Design review of a minibinder against a Paenibacillaceae SAM-dependent methyltransferase

The starting design is a 66-residue, three-helix minibinder that rests its first two helices against a SAM-dependent methyltransferase from Paenibacillaceae. All structures and binding effects here are computed, and none has been tested experimentally.

Target sequence: MVQPAPTEFEYYLNETDQPFAGWDFSRLTDTGRMREFPLRWNYYVHVRERLSAVRSLLDMGTGGGEFLASLAPLPADTVATEGYEPNIPVAAERLKPLGVPVVPVKDDERLALEDARFELVINRHESFAPQEVVRILKPGGTFLTQQVGGDNDREINDWLGAPPFELADWRLEVAAEGLERAGLRITFRDEEHTKTRFYDIGAIIYYLQAIPWQIPDFSVRKYEGALGEIHVHIRKHGYIDTTCSRFILTAAKP

Starting design: MSEEKIQRLLKLYELLVDTVARGGSSERASSYMAQAKKLLMRAGVKSSDVYQRFKNVLERVKREMQ

Predicted complex (target, then binder):
């Protein structure tokens, strides 16, 4: 048990006591307060390697279209889907010069896309329904997805004495079994637990506000004791690490 | 699945939607939303009820961000 330093610990608590606007983690990574260690694979490389061999591509959950645009030149029959309505006009504007339509998604179990249309379907950290993936793939087509495992950041729950994340058992094996049950054959699979490193307690507090599903009842007041212990650990060792859980797979339609 | 676990999954789903609606870390939230929805539907929650919760969260967030 370690008591927080009155001024330093309180400084961090006050720094992060600002309204959160749902921003990405650049505030932490750009200042060196948080570091994500690299995976042994790179999603862009996996997509790039397959792109030249296909004439039809679907990017599931394209967001604002930035990643898909970075892959240009694209196959002639390229489509993007997006389920978050505010992103759709952003993606449509970005992808228009590339000839890529953006198809809205209300239900991933009922995509507004034709049967057997795509040679390659790519998906980074997005929802998918295996039966719809099977339907829209051409025979011999490939589904490629990278996902965040449910055991991501599990140490935070332990440190705070909070219940485990409700989806902690979401992992490569579960995703692969679902795709196999739908009739796809897994052709490549990999899963890695690397690190997210934090250099101060304020970075952790900011991070938890950005990922509210991890500790749904999080507040500085409720968890002040545990946060103080983490602060002392960081002061003693220089940092503290969580698990960064990712998996990737490809699945082929016979 | 118990009613208590169904309520926890519903709350989780709403938090994930809220995060996406605010423009936050949508990649991580989206990865989990499908799994949470799937578990809810297996527990007998109608897809129309899940969709209504999605819409309600979006409207609430829109009002708050004006």
């Amino acid at each position: 048990m370690v008591q927080p330093a009155p001024t330093e610990f309180e400084y961090y608590l006050n720094e992060t006591d600002q309204p959160f606007a749902g921003w990405d983690f650049s505030r932490l990574t750009d200042t060196g307060r948080m570091r994500e260690f690299p995976l042994r694979w790179n999603y862009y490389v996996h997509v790039r390697e397959r792109l030249s061999a296909v004439r039809s591509l679907l990017d599931m959950g394209t967001g604002g279209g930035e990643f898909l645009a970075s892959l240009a030149p694209l196959p002639a029959d390229t489509v993007a889907t997006e389920g978050y309505e505010p992103n759709i006009p952003v993606a449509a504007e970005r992808l228009k010069p590339l000839g890529v339509p953006v198809v809205p998604v209300k239900d991933d179990e009922r995509l507004a896309l034709e049967d057997a249309r795509f040679e390659l379907v790519i998906n980074r950290h997005e929802s998918f329904a295996p039966q719809e993936v099977v339907r829209i793939l051409k025979p011999g087509g490939t589904f490629l997805t990278q996902q965040v495992g449910g055991d991501n950041d599990r140490e935070i729950n332990d440190w705070l004495g909070a219940p485990p994340f409700e989806l902690a058992d979401w992992r490569l094996e579960v995703a692969a079994e679902g795709l196999e049950r739908a009739g796809l054959r897994i052709t490549f699979r990999d899963e890695e637990h690397t690190k997210t490193r934090f250099y101060d307690i304020g970075a952790i507090i900011y991070y938890l506000q950005a990922i509210p599903w991890q500790i749904p009842d999080f507040s500085v007041r409720k968890y002040e004791g545990a946060l103080g212990e983490i602060h002392v650990h960081i002061r003693k060792h220089g940092y503290i690490d969580t698990t960064c859980s990712r998996f990737i797979l490809t699945a082929a339609k016979p | 699945m118990s009613e208590e676990k169904i309520q926890r999954l519903l709350k989780l789903y709403e938090l994930l939607v809220d995060t996406v609606a605010r423009g936050g870390s949508s990649e991580r939230a989206s990865s989990y939303m499908a799994q949470a929805k799937k578990l809810l539907m297996r527990a007998g929650v109608k897809s129309s009820d899940v969709y209504q919760r999605f819409k309600n969260v979006l409207e609430r967030v829109k009002r708050e961000m004006q």

On the binder's first helix, R8 forms a salt bridge with target E166, while L12, L16 and T19 gather around target W213. On the second, R28, A29 and Y32 also meet W213, and R28 pairs with target E36. Binder S31 hydrogen-bonds to target H125, Q147 and V148, and binder Q35 lies against target L167 and W170. Each variant is made from, and compared with, the best design so far, called the working design.

In this model, A29W/Y32Q appears to leave the binder far worse at binding the target. It puts a bulky ring where alanine met target W213 and removes a tyrosine that reached target V148, F165 and L167. The variant cannot be placed reliably on the target, so its contacts are unknown and neither mutation can be singled out.

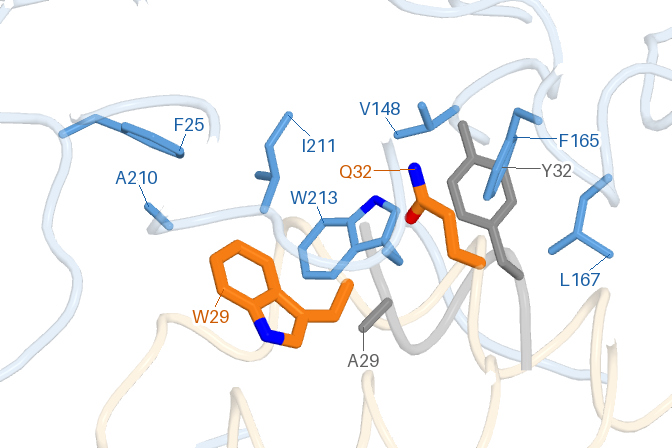
Binder mutations A29W and Y32Q near target F165, L167 and W213, with old side chains in gray, new ones in orange and target residues in blue. The close-ups each come from a single predicted structure, whose polar contacts are dashed; the discussion ignores those that don't recur across predictions.

If A29Q/A36V is tested, it should come out behind the working design. The larger side chains keep their respective target partners, W213 and L167, but binder L12 loses target L167, and binder S25 and R28 lose target F25. Added bulk may be nudging neighbors out of place.

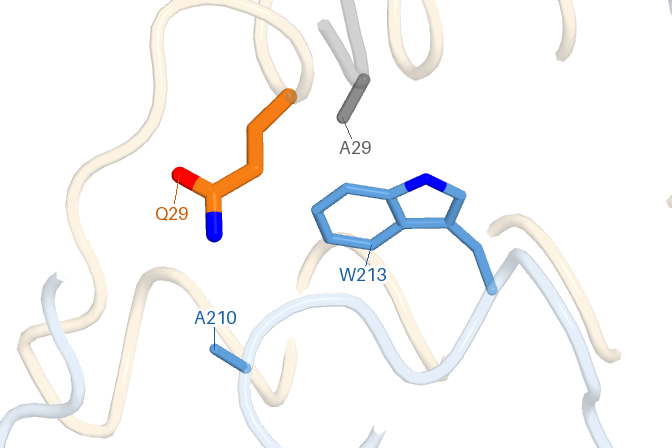
Binder mutation A29Q beside target A210 and W213.

The A29M variant's engagement with the target is predicted to fade. Methionine keeps target W213 and adds W23, yet binder S31 and Y32 lose packing against target H125 and G150, respectively. Every variant that enlarges position 29 falls behind, which suggests that the helix needs a small residue here to sit close.

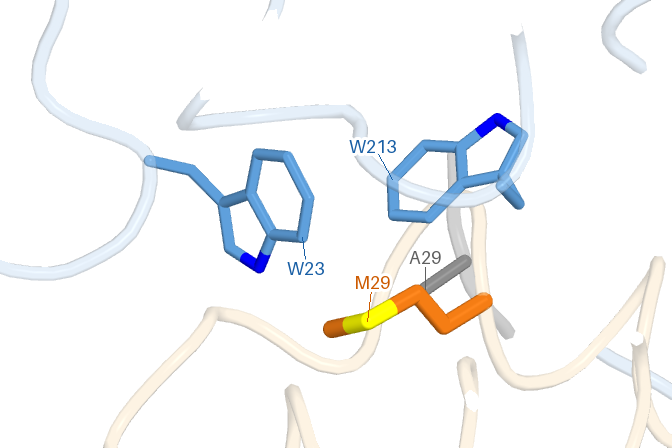
Binder mutation A29M with target W23 and W213.

Binding is computed for V20F/A21W, which neither helps nor hurts. The new rings settle against target G83, Y84 and E85, and the backbone hydrogen bond to Y84 survives. Binder R28 loses target Y207 and binder A29 loses target W213, so gains and losses may cancel.

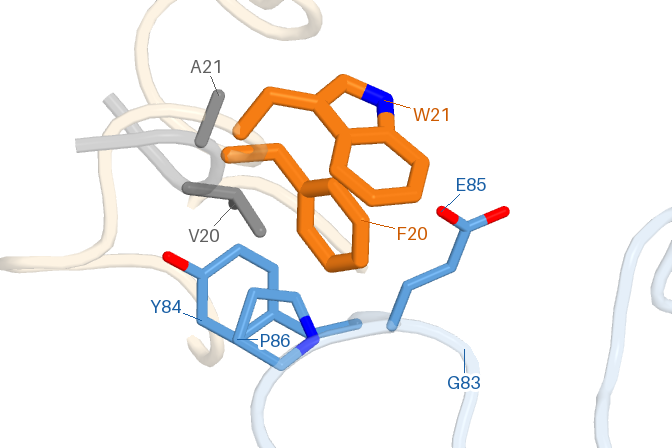
Binder mutations V20F and A21W alongside target G83, Y84, E85 and P86.

With S30K/Y32V, predicted binding appears unaffected. The binder shifts, lysine gives up serine's contact with target E126, and valine retains only target F165 and W213 from tyrosine's broad footprint. In this pairing, at least, a smaller hydrophobic residue seems sufficient at position 32.

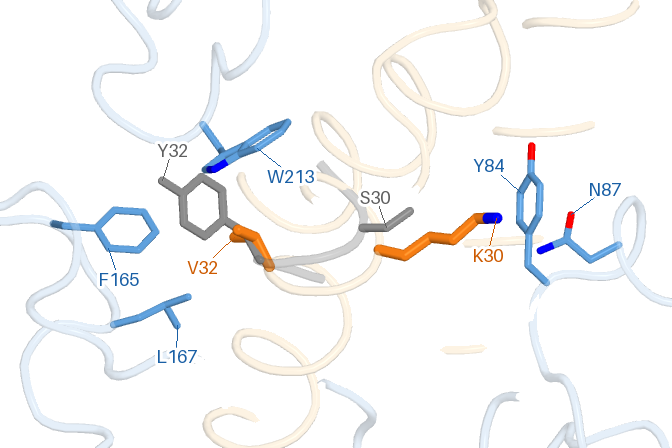
Binder mutations S30K and Y32V with target Y84, F165, L167 and W213, the old binder overlaid on the new pose.

The modeled complex suggests that R8K/R22L loosens binding. Lysine still touches target E166 but lacks arginine's salt bridge, while position 22 only grazes the target with either side chain. The lost bridge is a plausible cause, though neither mutation is tried alone.

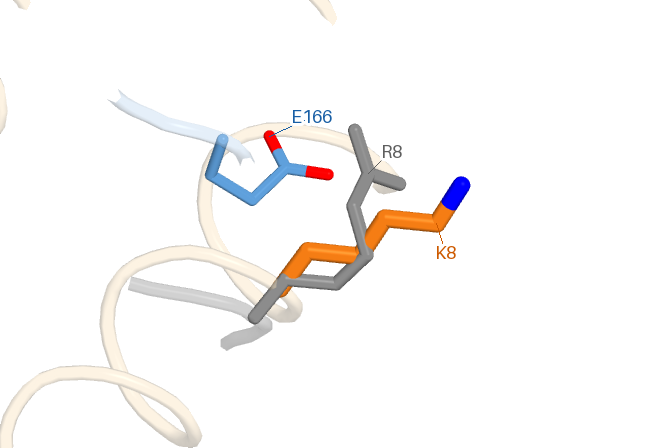
Binder mutation R8K next to target E166.

In this model, L58W appears to leave binding no better or worse. Neither leucine nor tryptophan makes a lasting target contact from this third-helix position, which probably explains the indifference.

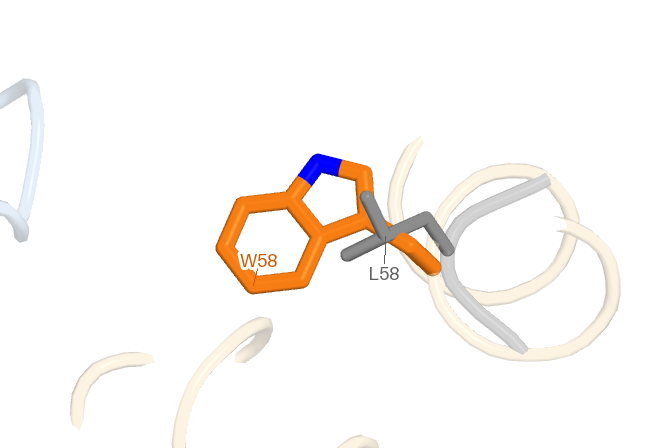
Binder mutation L58W, with the old binder overlaid on the new pose and no target residue near enough to draw.

T19M/A34S is expected to come out behind the working design. Methionine trades threonine's contact with target W213 for W23 and P212. Serine keeps target S127 and adds a hydrogen bond to E126, apparently too little to compensate.

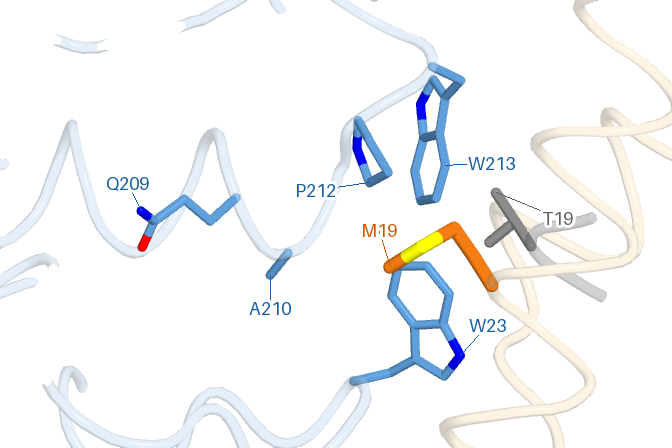
Binder mutation T19M among target W23, P212 and W213.

With T19M alone, modeled engagement also fades. The same exchange of partners occurs, the binder shifts, and its R28 loses the salt bridge to target E36. The shorter threonine probably fits better beside target W213. The starting sequence remains the working design.

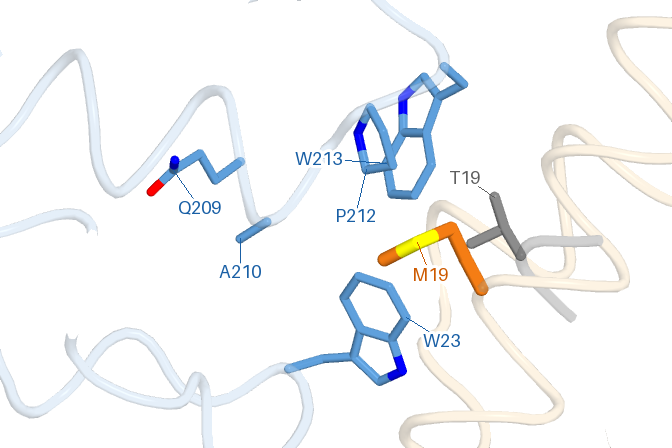
Binder mutation T19M on its own, with target W23, Q209, A210, P212 and W213.

S31P/Q35A greatly helps computed binding and becomes the working design. Proline stays against target H125 and V148 despite giving up serine's hydrogen bonds, and alanine still meets target L167 and W170. The binder resettles, with its K5 bonding to the backbone of target E166 and its L15 reaching target W213. Proline may steady the early part of the second helix, and alanine may suit the nonpolar patch better than glutamine, but their contributions cannot be separated.

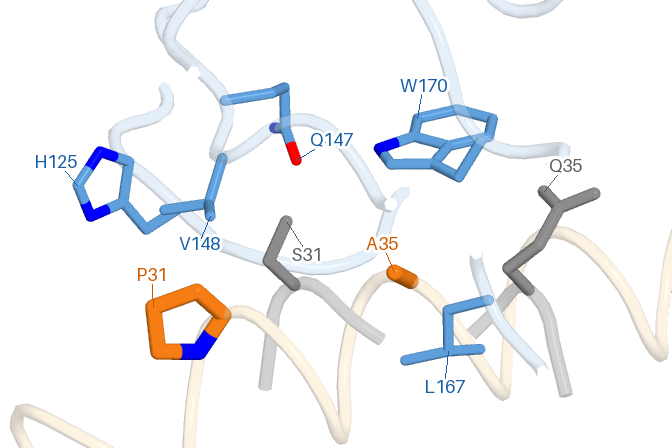
Binder mutations S31P and Q35A with target H125, Q147, V148, L167 and W170.

In the presence of L15K, predicted binding appears enhanced, and the mutation is carried forward. Leucine touched target W213 and P216, whereas lysine lies against P212 and W213. Its long carbon chain may cover these rings while leaving the charged tip in water. Farther away, binder L58 now reaches target Y84.

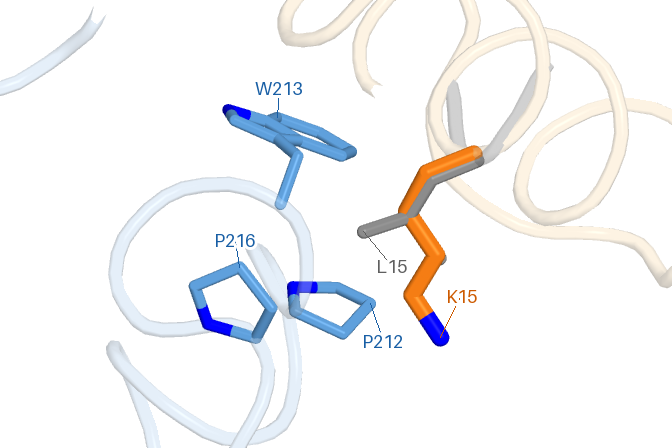
Binder mutation L15K beside target P212, W213 and P216.

The modeled complex suggests that L16F/R28Y loosens binding relative to the working design. Phenylalanine adds target F165 and L167 to its W213 contact. Tyrosine keeps target F25 but loses W213 and the salt bridge to E36. The missing charge pair may outweigh the extra packing, although either mutation could be responsible.

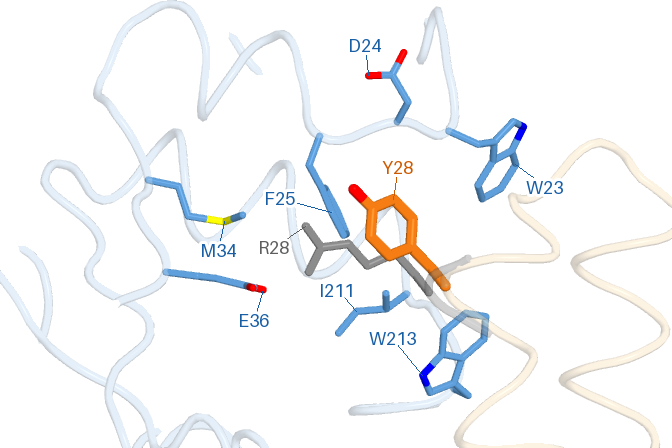
Binder mutation R28Y near target F25, E36 and W213.

In this model, Y32W/R42I appears to make no difference to binding. Tryptophan spreads onto target G149 and G150 but lacks tyrosine's hydrogen bond to N152. Isoleucine only brushes target V174 and forfeits arginine's salt bridge to E177, while also removing a positive charge near target R181. These effects may balance.

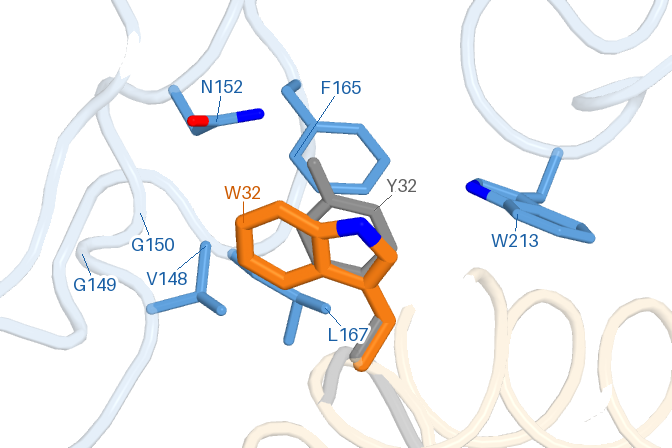
Binder mutation Y32W with target V148, G149, G150, N152, F165, L167 and W213.

If L9T/S25R is tested, it should come out level with the working design. In the binder's loop, arginine gains packing against target W23 and a salt bridge to D24, while threonine on the first helix largely withdraws from target E166. The new charge pair brings no net gain in this combination.

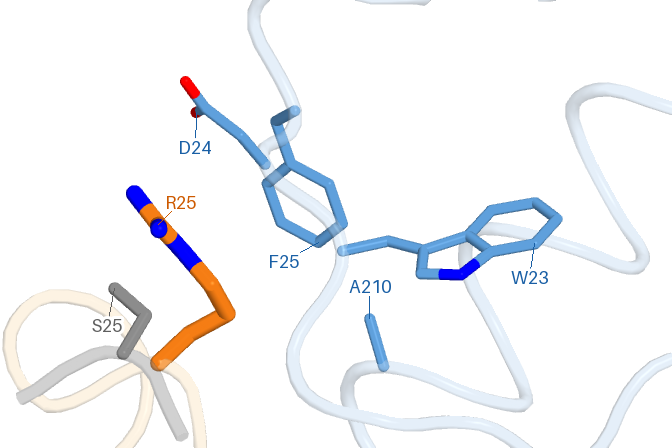
Binder mutation S25R near target W23, D24 and F25.

The K38N/F54Q variant's engagement is predicted to intensify, and both mutations join the working design. Asparagine stays against target S127 and W170, replacing lysine's hydrogen bonds to target E126 and Q147 with one to the F128 backbone. On the third helix, glutamine preserves phenylalanine's contact with target Y84 and adds hydrogen bonds to the backbone of G83 and E85. Amides seem well matched to these accessible backbone groups, though the credit belongs to the pair.

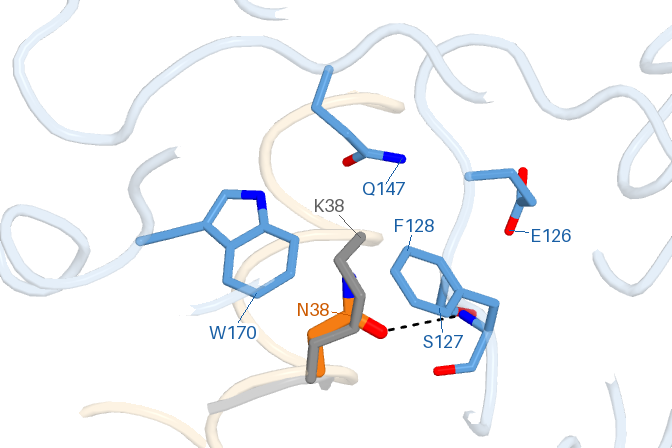
Binder mutation K38N with target E126, S127, F128, Q147 and W170.

Binding is computed for A21R/A36V, which neither helps nor hurts. Position 21 bonds to target Y84 through its backbone, which probably explains why its side chain matters little. Valine sits more firmly against target L167, but binder L9, T19 and Y32 each lose some packing. The working design is unchanged.

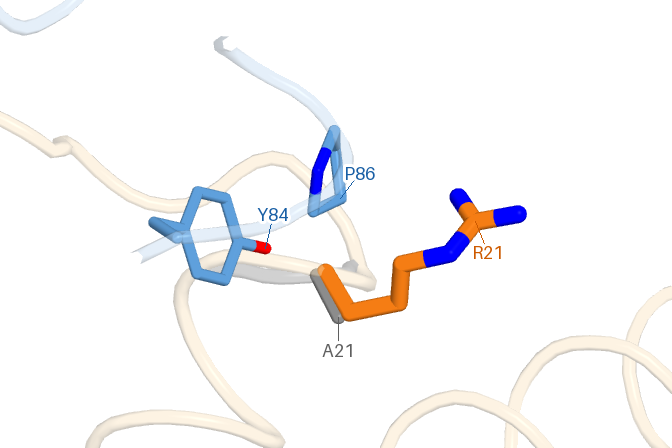
Binder mutation A21R near target Y84 and P86.

The highest-ranked design in the series carries L15K/S31P/Q35A/K38N/F54Q. It is predicted to bind far better than the start, and its interface is modeled with confidence.

Final design: MSEEKIQRLLKLYEKLVDTVARGGSSERASPYMAAAKNLLMRAGVKSSDVYQRQKNVLERVKREMQ

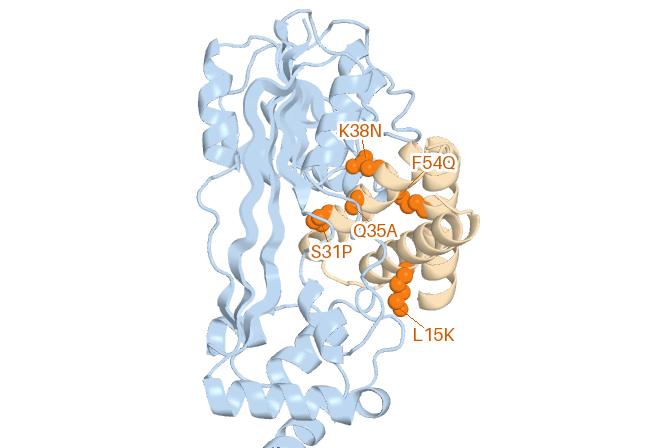
The whole final complex, with the target in pale blue, the binder in pale orange and side chains that differ from the start as orange spheres.

The predictions favor a binder that fits closely over the target's nonpolar patch of W213, F165, L167 and W170. Binder L12, L16 and Y32 supply hydrophobic packing, supported by a long lysine at 15, a short threonine at 19, a small alanine at 29, and the pairing of proline at 31 with alanine at 35. Position 32 tolerates valine or tryptophan in the combinations tried. Around this patch, the preferred design keeps arginines at 8 and 28 facing target E166 and E36, and amides at 38 and 54 bonding to the target backbone. Its third helix also sets S47 and Y51 against target D107 and D108, although neither binder position is varied.

The predictions argue against larger residues at 29, methionine at 19, and the paired changes that remove the salt bridges from 8 or 28. Added bulk or charge at 20, 21 and 25 brings no predicted benefit in the variants tried, so a new contact is best judged alongside whatever is lost elsewhere.